# Side-chain replacements in a minibinder against a Nosocomiicoccus phosphoribosyltransferase family protein

The target is a phosphoribosyltransferase family protein from Nosocomiicoccus.

Target sequence: MELKIDESFQFHDMNVVTLYEYERIVKRMIRRYKFLGDVALEKVFSMFVKEKIRLYDKVIPVPISKLRLKERGFNQVTRILDDAGVKYDDILTSHRTMRQSQLSKYERETEVNPFSMREDIDLKNQSIIIVDDIFTTGETVRQVSEILKAHNPKRIDVLTFSISRKL

Starting binder sequence: SPLLFYYYLIYVVLNSKKITDEQKIDFATDLINSVIEEFPQYVEDIKQMIDLVESFAKKVGPKAQKQVQKVKDLFKRAQ

A model of the two together, with the target as the first chain:
Amino acid sequence: MELKIDESFQFHDMNVVTLYEYERIVKRMIRRYKFLGDVALEKVFSMFVKEKIRLYDKVIPVPISKLRLKERGFNQVTRILDDAGVKYDDILTSHRTMRQSQLSKYERETEVNPFSMREDIDLKNQSIIIVDDIFTTGETVRQVSEILKAHNPKRIDVLTFSISRKL
Amino acid sequence: SPLLFYYYLIYVVLNSKKITDEQKIDFATDLINSVIEEFPQYVEDIKQMIDLVESFAKKVGPKAQKQVQKVKDLFKRAQ
């Protein structure tokens, strides 16, 4: 039996694929069955990620900030890619020192893009998929794509593990 | 379809080595019942979920089989 990824949509000039929508049933199950976070969700993501990303030349995970890495101890995106056995290029770094929610409106509107390339890699004329854990407003993937576009790729698309419906 | 995600979630849970068969059956039947209540129109997807859990329950024993039968009965009444 062949399993298919459920949702895709356009965001700017990128196709975004998400593996599930955040819904009332999923939220209730996670609360009721604590093992889902440890046992199931990462495996579900691992099993689907290979089908989608094999179509791309480069797989680029969104980096965790140094602050969040210190707090959390690991990058959830690369952990799932590692579990899936997916080759990826961890070439971006995040310079964000404050959470975006802690910035004033003025500071957000004047914020410099917090991402940069930390490695030279040839992206010219290559198809790229950005991988992140959740899609909300799309600002993170927009900022990452801006950095990658400067290197003249053929195409940039996005894979997220989940999406928030607070649109 | 959001129901493909639910099918795969059941599949992953049933194949976990870190939780008990009782926990697997409780989760799977609870999820399918919730799906029947909210998405009864997706008949074939729901049948596939039930078949998956039923195949597993046959390996577990009569108590698990009875739990799955209750799901099948609910699904039949919802149609």
């Amino acid at each position: 039996m062949e399993l298919k990824i459920d949702e895709s949509f356009q965001f700017h000039d990128m196709n975004v694929v998400t593996l599930y929508e955040y819904e009332r049933i999923v939220k209730r199950m996670i609360r009721r069955y604590k093992f889902l976070g440890d046992v199931a969700l990462e495996k579900v993501f691992s099993m689907f990620v290979k089908e989608k990303i094999r179509l791309y030349d480069k797989v680029i995970p969104v980096p965790i900030s140094k602050l969040r890495l210190k707090e959390r101890g690991f990058n959830q995106v690369t952990r799932i890619l590692d579990d899936a056995g997916v080759k990826y290029d961890d070439i971006l770094t995040s310079h964000r020192t404050m959470r975006q929610s802690q910035l004033s409106k003025y500071e957000r509107e004047t914020e410099v893009n917090p991402f940069s390339m930390r490695e030279d890699i040839d992206l010219k004329n290559q198809s790229i998929i950005i991988v992140d854990d959740i899609f909300t407003t799309g600002e993170t993937v927009r900022q990452v794509s801006e950095i990658l576009k400067a290197h003249n790729p053929k195409r940039i698309d996005v894979l997220t593990f989940s999406i928030s419906r607070k649109l | 379809s959001p129901l493909l995600f639910y099918y795969y979630l059941i599949y992953v849970v049933l194949n976990s080595k870190k939780i008990t068969d009782e926990q697997k059956i409780d989760f799977a039947t609870d999820l399918i019942n919730s799906v029947i209540e909210e998405f009864p129109q997706y008949v074939e997807d729901i049948k596939q979920m039930i078949d998956l859990v039923e195949s597993f329950a046959k390996k577990v024993g009569p108590k698990a089989q009875k739990q799955v039968q209750k799901v099948k009965d609910l699904f039949k009444r919802a149609q």

However plausible they appear, the structures and binding effects described here are computed predictions, not measurements.

## Trial 1: Leu3Asn and Leu9Met

Leu3Asn and Leu9Met together leave predicted binding about level with the template, the best design so far and initially the starting sequence. Binder position 3, in a loop, makes no stable target contact with either side chain. In helix 1, Leu9 only grazes target Leu36, Ala40, Leu41 and Val44, whereas the longer methionine settles against Leu36 and Val44. Binder Tyr42 also reaches target Leu3. These contacts bring no evident benefit, and neither replacement is kept.

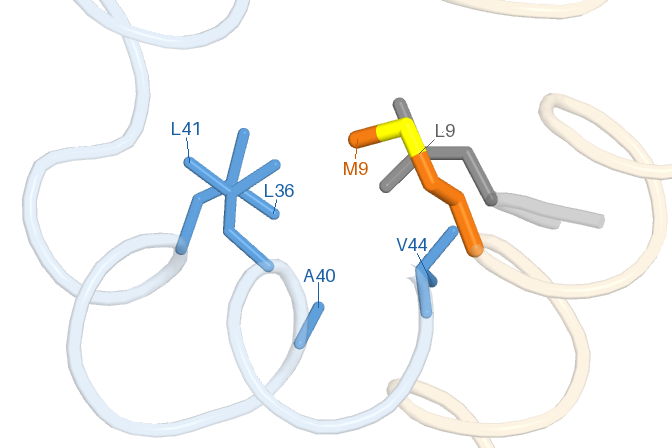
Leu9Met with target Leu36, Ala40, Leu41 and Val44, showing the old side chain in gray, the new one in orange and target residues in blue. The close-ups each come from a single predicted structure, whose polar contacts are dashed; the discussion ignores those that don't recur across predictions.

## Trial 2: Tyr8Ile

Tyr8Ile is predicted to leave binding essentially unchanged. The helix 1 tyrosine lies against target Met47 and Phe48, while the shorter, branched isoleucine meets Val44 instead. One hydrophobic contact may simply compensate for another. The template keeps Tyr8.

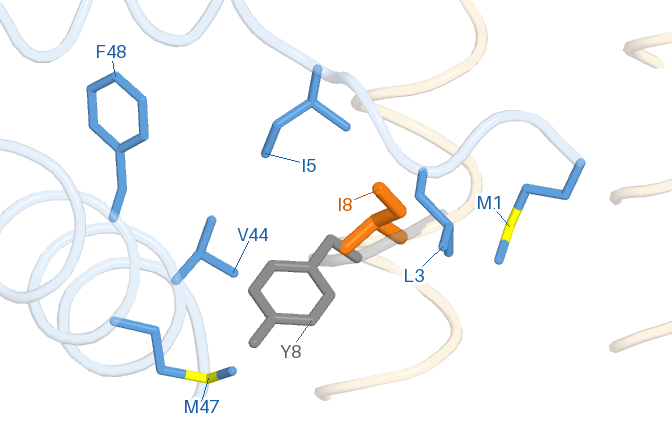
Tyr8Ile with target Met1, Leu3, Ile5, Val44, Met47 and Phe48.

## Trial 3: Gln48Met

Predicted binding holds steady with Gln48Met, which is not adopted. Neither side chain at this helix 3 position maintains contact with the target, so the added hydrophobicity probably has nothing to engage.

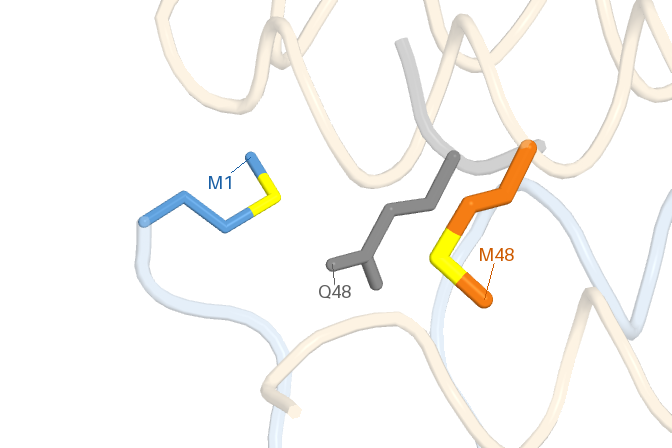
Gln48Met with target Met1.

## Trial 4: Leu14Val

Leu14Val has little effect on modelled binding. This helix 1 position lacks a lasting target contact before and after it is shortened. Elsewhere, binder Tyr6 picks up target Ile5 without apparent advantage, and the template stands.

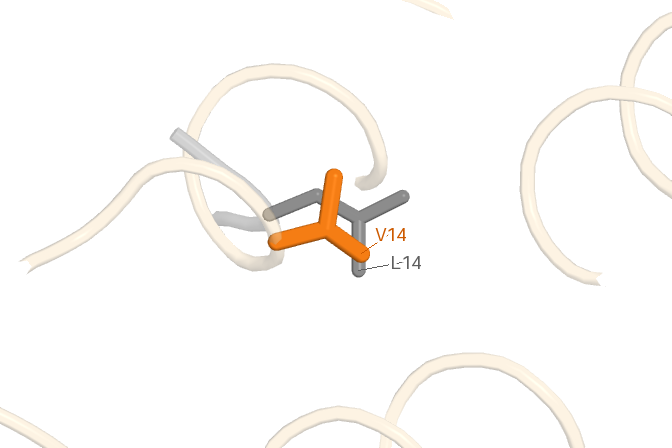
Leu14Val, with no target residue near enough to be drawn.

## Trial 5: Ser16Ala and Leu31Asn

Combining Ser16Ala with Leu31Asn is predicted to weaken binding greatly. In the template, loop residue Ser16 only brushes target Val39, while Leu31 in helix 2 rests against target Met29. The variant cannot be placed reliably on the target, so its contacts are unknown. A polar amide facing methionine is a plausible cause, although this trial does not separate the replacements. Both are discarded.

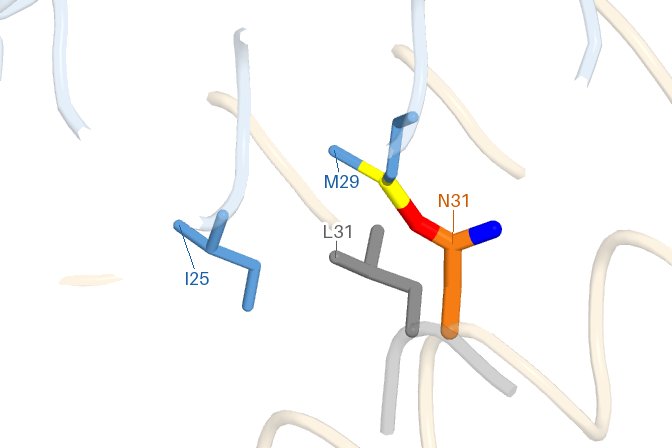
Leu31Asn with target Ile25 and Met29.

## Trial 6: Asp30Ser and Gln48Ala

With Asp30Ser and Gln48Ala, predicted binding weakens sharply, and the pair is dropped. Binder Asp30 in helix 2 forms a salt bridge with target Arg32, hydrogen-bonds to Tyr33 and sits against Met29 and Tyr33. No dependable bound arrangement emerges for the variant. Serine is shorter and uncharged, so it probably cannot sustain that network. Binder Gln48 has no stable target contact, but a contribution from its replacement cannot be excluded.

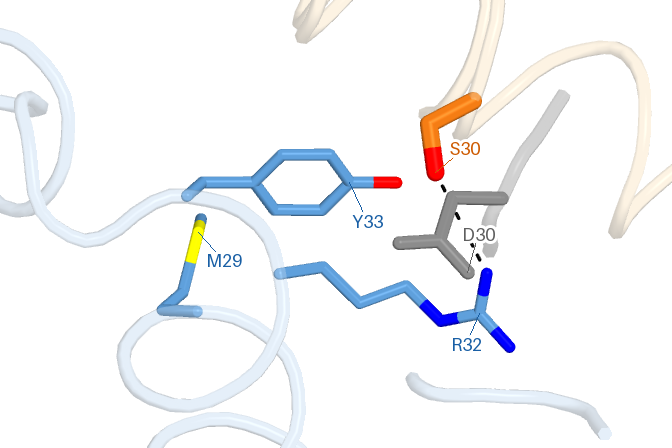
Asp30Ser with target Met29, Arg32 and Tyr33.

## Trial 7: Leu9Met

On its own, Leu9Met is predicted neither to strengthen nor to weaken binding appreciably. Methionine makes a firmer contact with target Val44, in a hydrophobic patch that leucine only skims. As in trial 1, the extra reach appears to offer no net gain, and Leu9 stays.

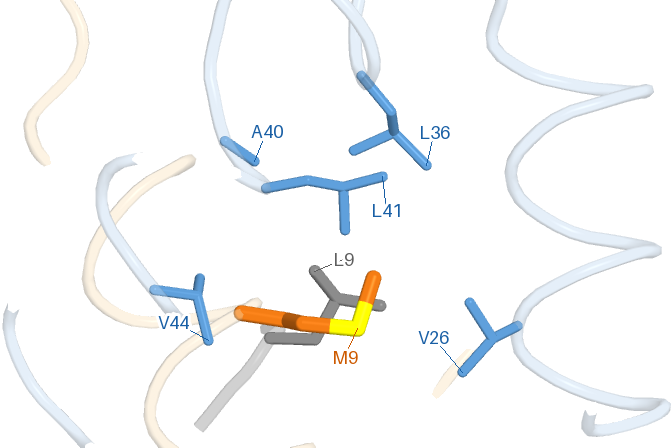
Leu9Met with target Val26, Leu36, Ala40, Leu41 and Val44.

## Trial 8: Leu31Arg

Leu31Arg is predicted to weaken binding severely and is rejected. Leucine supplies a nonpolar partner for target Met29, whereas the arginine variant has no trustworthy placement. A long, positive side chain is probably costly to bury here, particularly near target Arg28. This single replacement shows that position 31 is sensitive and supports the suspicion about asparagine in trial 5.

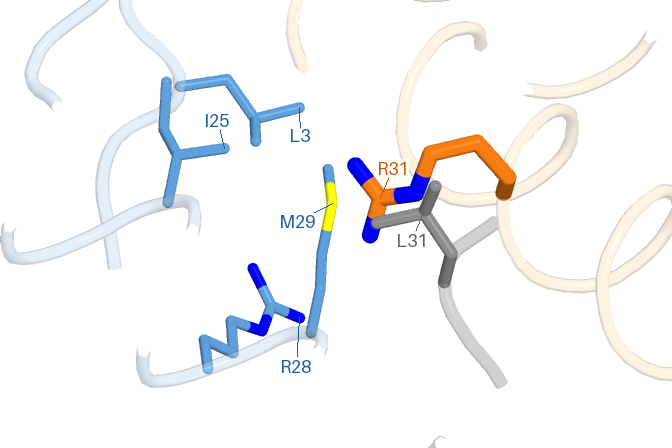
Leu31Arg with target Leu3, Ile25, Arg28 and Met29.

## Trial 9: Val13Thr

Val13Thr is predicted to strengthen binding and enters the template. Valine in helix 1 leans on target Phe35, while threonine, similar in shape but bearing a hydroxyl, only lightly contacts Phe35, Leu36, Val39 and Ala40. The gains appear nearby: binder Leu9 meets target Leu41, binder Ile19 meets target Val39, and binder Gln23 meets target Phe35. The benefit may therefore be indirect, with threonine letting its neighbours sit more closely.

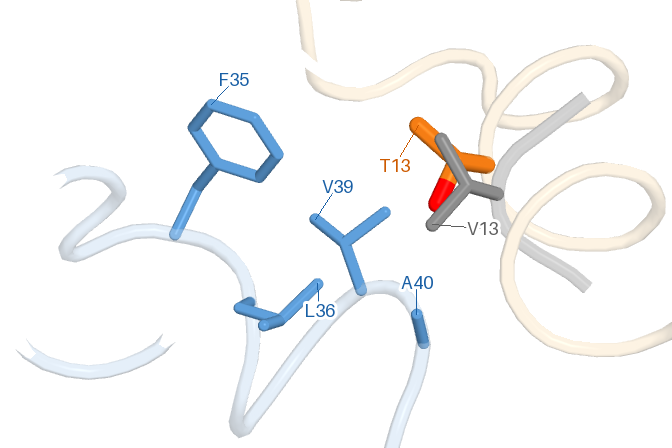
Val13Thr with target Phe35, Leu36, Val39 and Ala40.

## Trial 10: Asp26Asn

On the Thr13 template, Asp26Asn leaves expected binding about the same and is not retained. Both residues at this helix 2 position form a backbone hydrogen bond with target Tyr33, suggesting that the negative charge is dispensable. Binder Gln23 loses contact with target Phe35 at no evident cost.

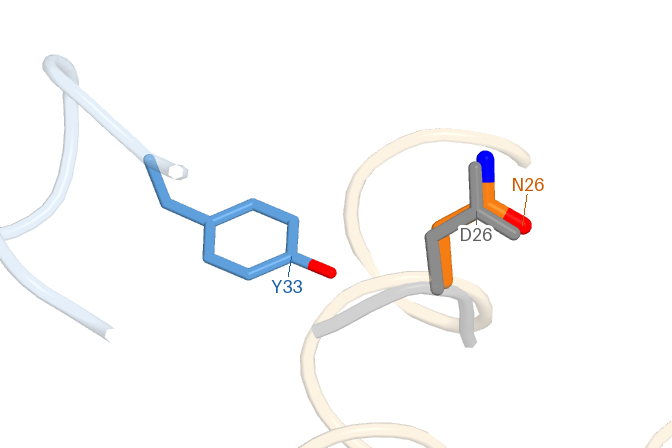
Asp26Asn with target Tyr33.

## Trial 11: Ser34Tyr

Ser34Tyr makes little difference to predicted binding. The helix 2 serine touches target Ile25 and hydrogen-bonds to Arg28. Tyrosine gives up that bond and spreads across Ile25, Arg28 and Met29, while binder Gln23 and Asp30 lose contact with target Phe35 and Met29, respectively. The broader surface may just offset these losses. Ser34 remains.

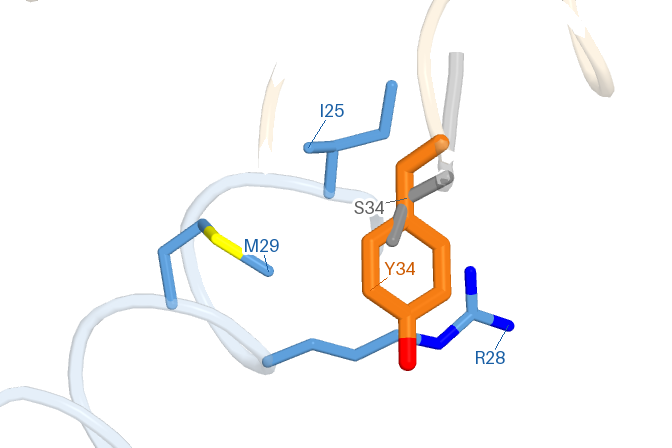
Ser34Tyr with target Ile25, Arg28 and Met29.

## Trial 12: Asp26Asn and Leu74Phe

Pairing Asp26Asn with Leu74Phe is predicted to be roughly neutral for binding. Asn26 again preserves the backbone hydrogen bond to target Tyr33, and binder Gln23 again parts from target Phe35. Position 74 in helix 4 has no steady partner on the target as either leucine or phenylalanine. Neither replacement is carried forward.

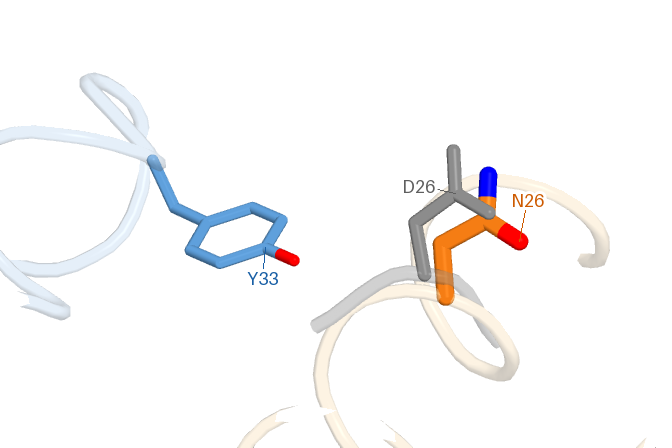
Asp26Asn, from the paired replacement, with target Tyr33.

## Trial 13: Leu31Val and Ser34Glu

Together, Leu31Val and Ser34Glu are predicted to weaken binding, and the template is unchanged. Val31 still reaches target Met29. Glu34 contacts target Ile25 and Met29 and trades serine's hydrogen bond for salt bridges with Arg28 and Arg32. Binder Thr13 gains contact with target Phe35, but binder Ile19 and Gln23 lose target Val39 and Phe35, respectively. Valine may fill its space less well, or burying glutamate may cost more than its salt bridges return; the trial cannot distinguish these possibilities.

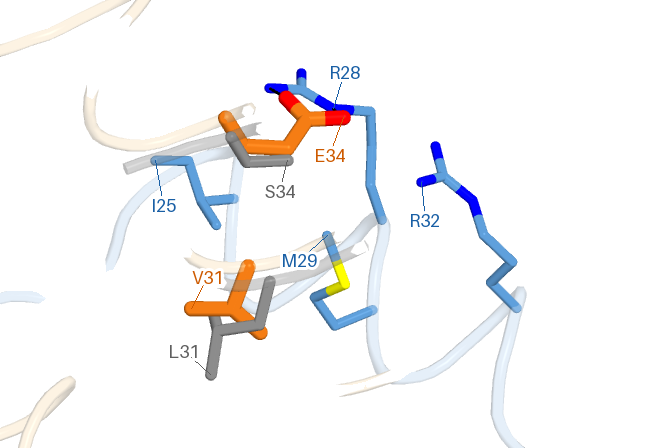
Ser34Glu and Leu31Val with target Ile25, Arg28, Met29 and Arg32.

## Trial 14: Phe27Glu and Asp30Gln

Phe27Glu with Asp30Gln is predicted to weaken binding drastically, and both are set aside. Phe27 in helix 2 nestles among target Met29, Tyr33, Phe35 and Leu36, a largely nonpolar setting ill suited to a carboxylate. Glutamine at position 30 removes the charge that pairs with target Arg32. Either change could be responsible, and the variant's bound position is too uncertain to reveal new contacts.

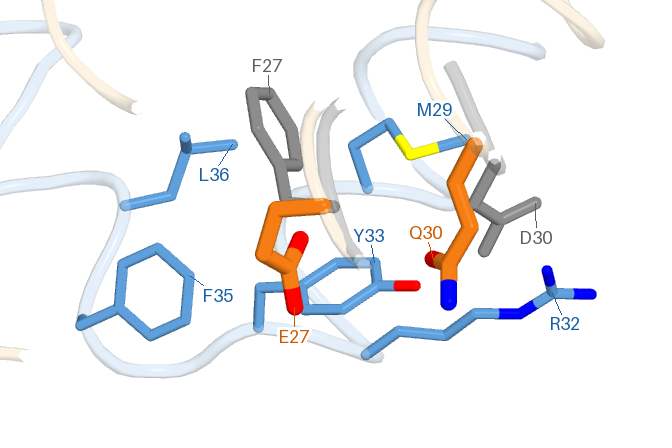
Phe27Glu and Asp30Gln, laid onto the earlier design's pose, with target Met29, Arg32, Tyr33, Phe35 and Leu36.

## Trial 15: Ile19Phe

After Ile19Phe, computed binding is much as before. The larger ring keeps this loop residue's contacts with target Phe35 and Val39 and adds Leu36. Binder Asp30 gains a salt bridge with target Arg28, and binder Leu9 shifts from target Leu41 to Val44. However, binder Lys18 and Gln23 lose target Val39 and Phe35, respectively. Gains and losses seem to cancel, and the template keeps Ile19.

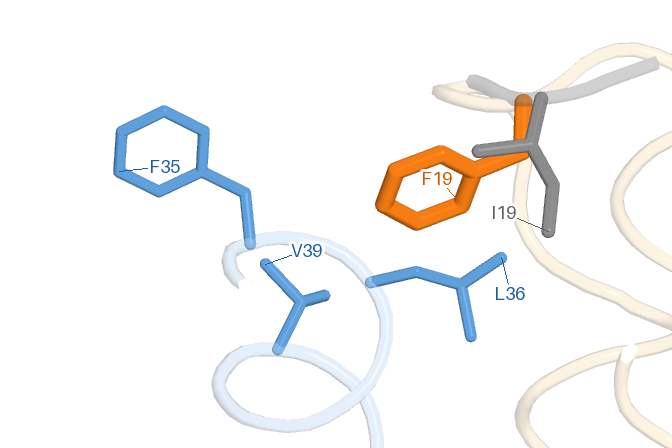
Ile19Phe with target Phe35, Leu36 and Val39.

## Trial 16: Leu3Arg

Leu3Arg produces no clear shift in predicted binding and is not kept. The binder's leucine grazes the target's own Leu3, and arginine has an equally faint contact with target Ile5. This loop position is probably peripheral enough to tolerate a charge.

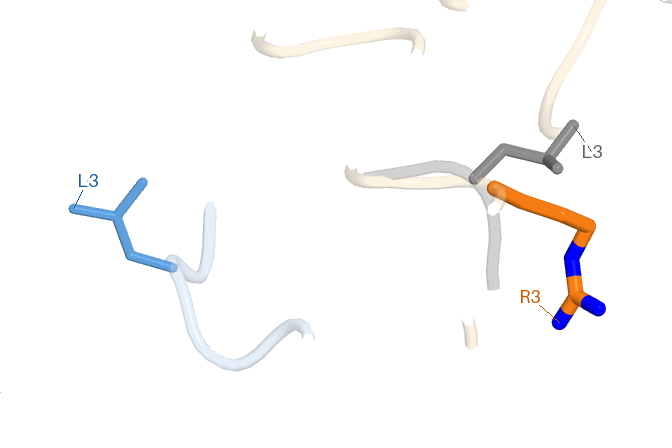
Binder Leu3Arg with the target's Leu3.

## Trial 17: Phe39Tyr

Phe39Tyr is predicted to leave binding about where it is. The loop phenylalanine lies against target Leu3 and Ile25, while tyrosine retains only Ile25. An aromatic ring beside Ile25 may be sufficient, with the hydroxyl adding no evident benefit. Phe39 stays.

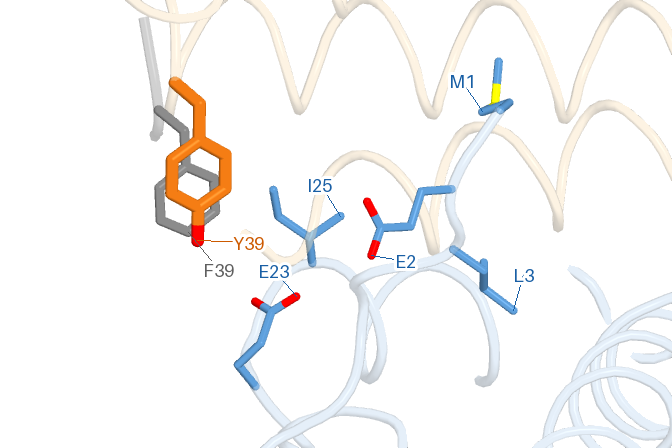
Phe39Tyr with target Met1, Glu2, Leu3, Glu23 and Ile25.

## Trial 18: Tyr8Leu and Ile32Val

Tyr8Leu and Ile32Val are jointly predicted to strengthen binding, and both join the template. Leu8 contacts target Val44, Met47 and Phe48, just as Tyr8 does in the Thr13 template. Position 32 in helix 2 has no stable target contact in either form. Elsewhere, binder Tyr6 now rests against target Glu23, and binder Glu38 and Phe39 reach target Met1. A small adjustment in how the binder sits could explain the gain, but neither replacement can be credited alone.

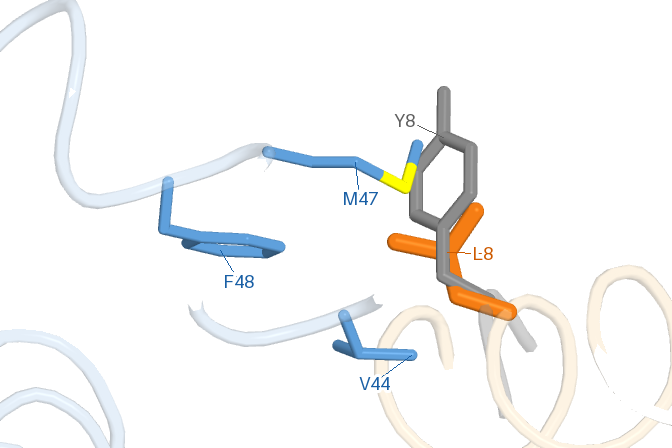
Tyr8Leu with target Val44, Met47 and Phe48.

## The design carrying Tyr8Leu, Val13Thr and Ile32Val

The best design overall comes from trial 18. Together, its replacements are predicted to strengthen binding greatly over the starting sequence, and its interface is modelled with confidence.

Final binder sequence: SPLLFYYLLIYVTLNSKKITDEQKIDFATDLVNSVIEEFPQYVEDIKQMIDLVESFAKKVGPKAQKQVQKVKDLFKRAQ

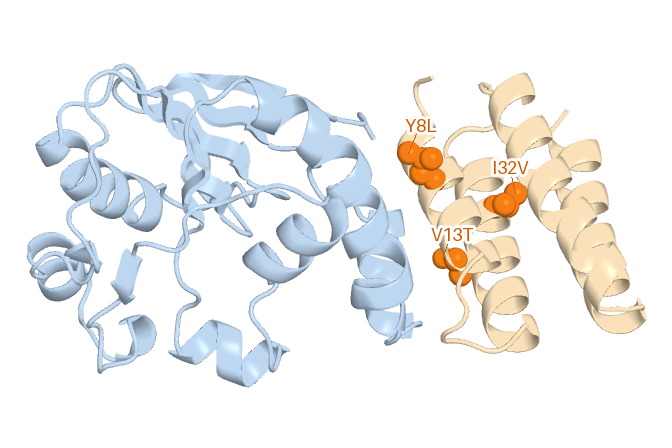
The whole final complex, with the target in pale blue, the binder in pale orange and the changed side chains Leu8, Thr13 and Val32 as orange spheres.

## What the predictions favor

The predictions favor a hydrophobic face on binder helix 1. Phe5, Leu8, Leu9 and Val12 cover the target helix running through Ala40, Leu41, Val44 and Phe48, while binder Tyr6 contacts target Ile25 and Val26 and hydrogen-bonds to Glu23. Threonine is preferred to valine at position 13, and Leu8 is favored in combination with Val32.

On helix 2, the favored pattern is an aromatic Phe27 and a nonpolar Leu31 around target Met29, with an acidic Asp30 facing target Arg32 and Tyr33. The evidence is most direct for position 31, since positions 27 and 30 change only in paired replacements. Binder Ser34 and Glu38 provide polar partners for target Arg28 and Arg24, respectively. In the loops, large hydrophobic or aromatic side chains suit position 19, beside target Phe35, and position 39, beside target Ile25.

The predictions argue against arginine at position 31 and, less directly, against asparagine there, a charge at position 27, loss of the Asp30 carboxylate, and Val31 combined with Glu34. Extra contacts alone are a poor guide: Met9, Phe19 and Tyr34 each touch more of the target without strengthening predicted binding.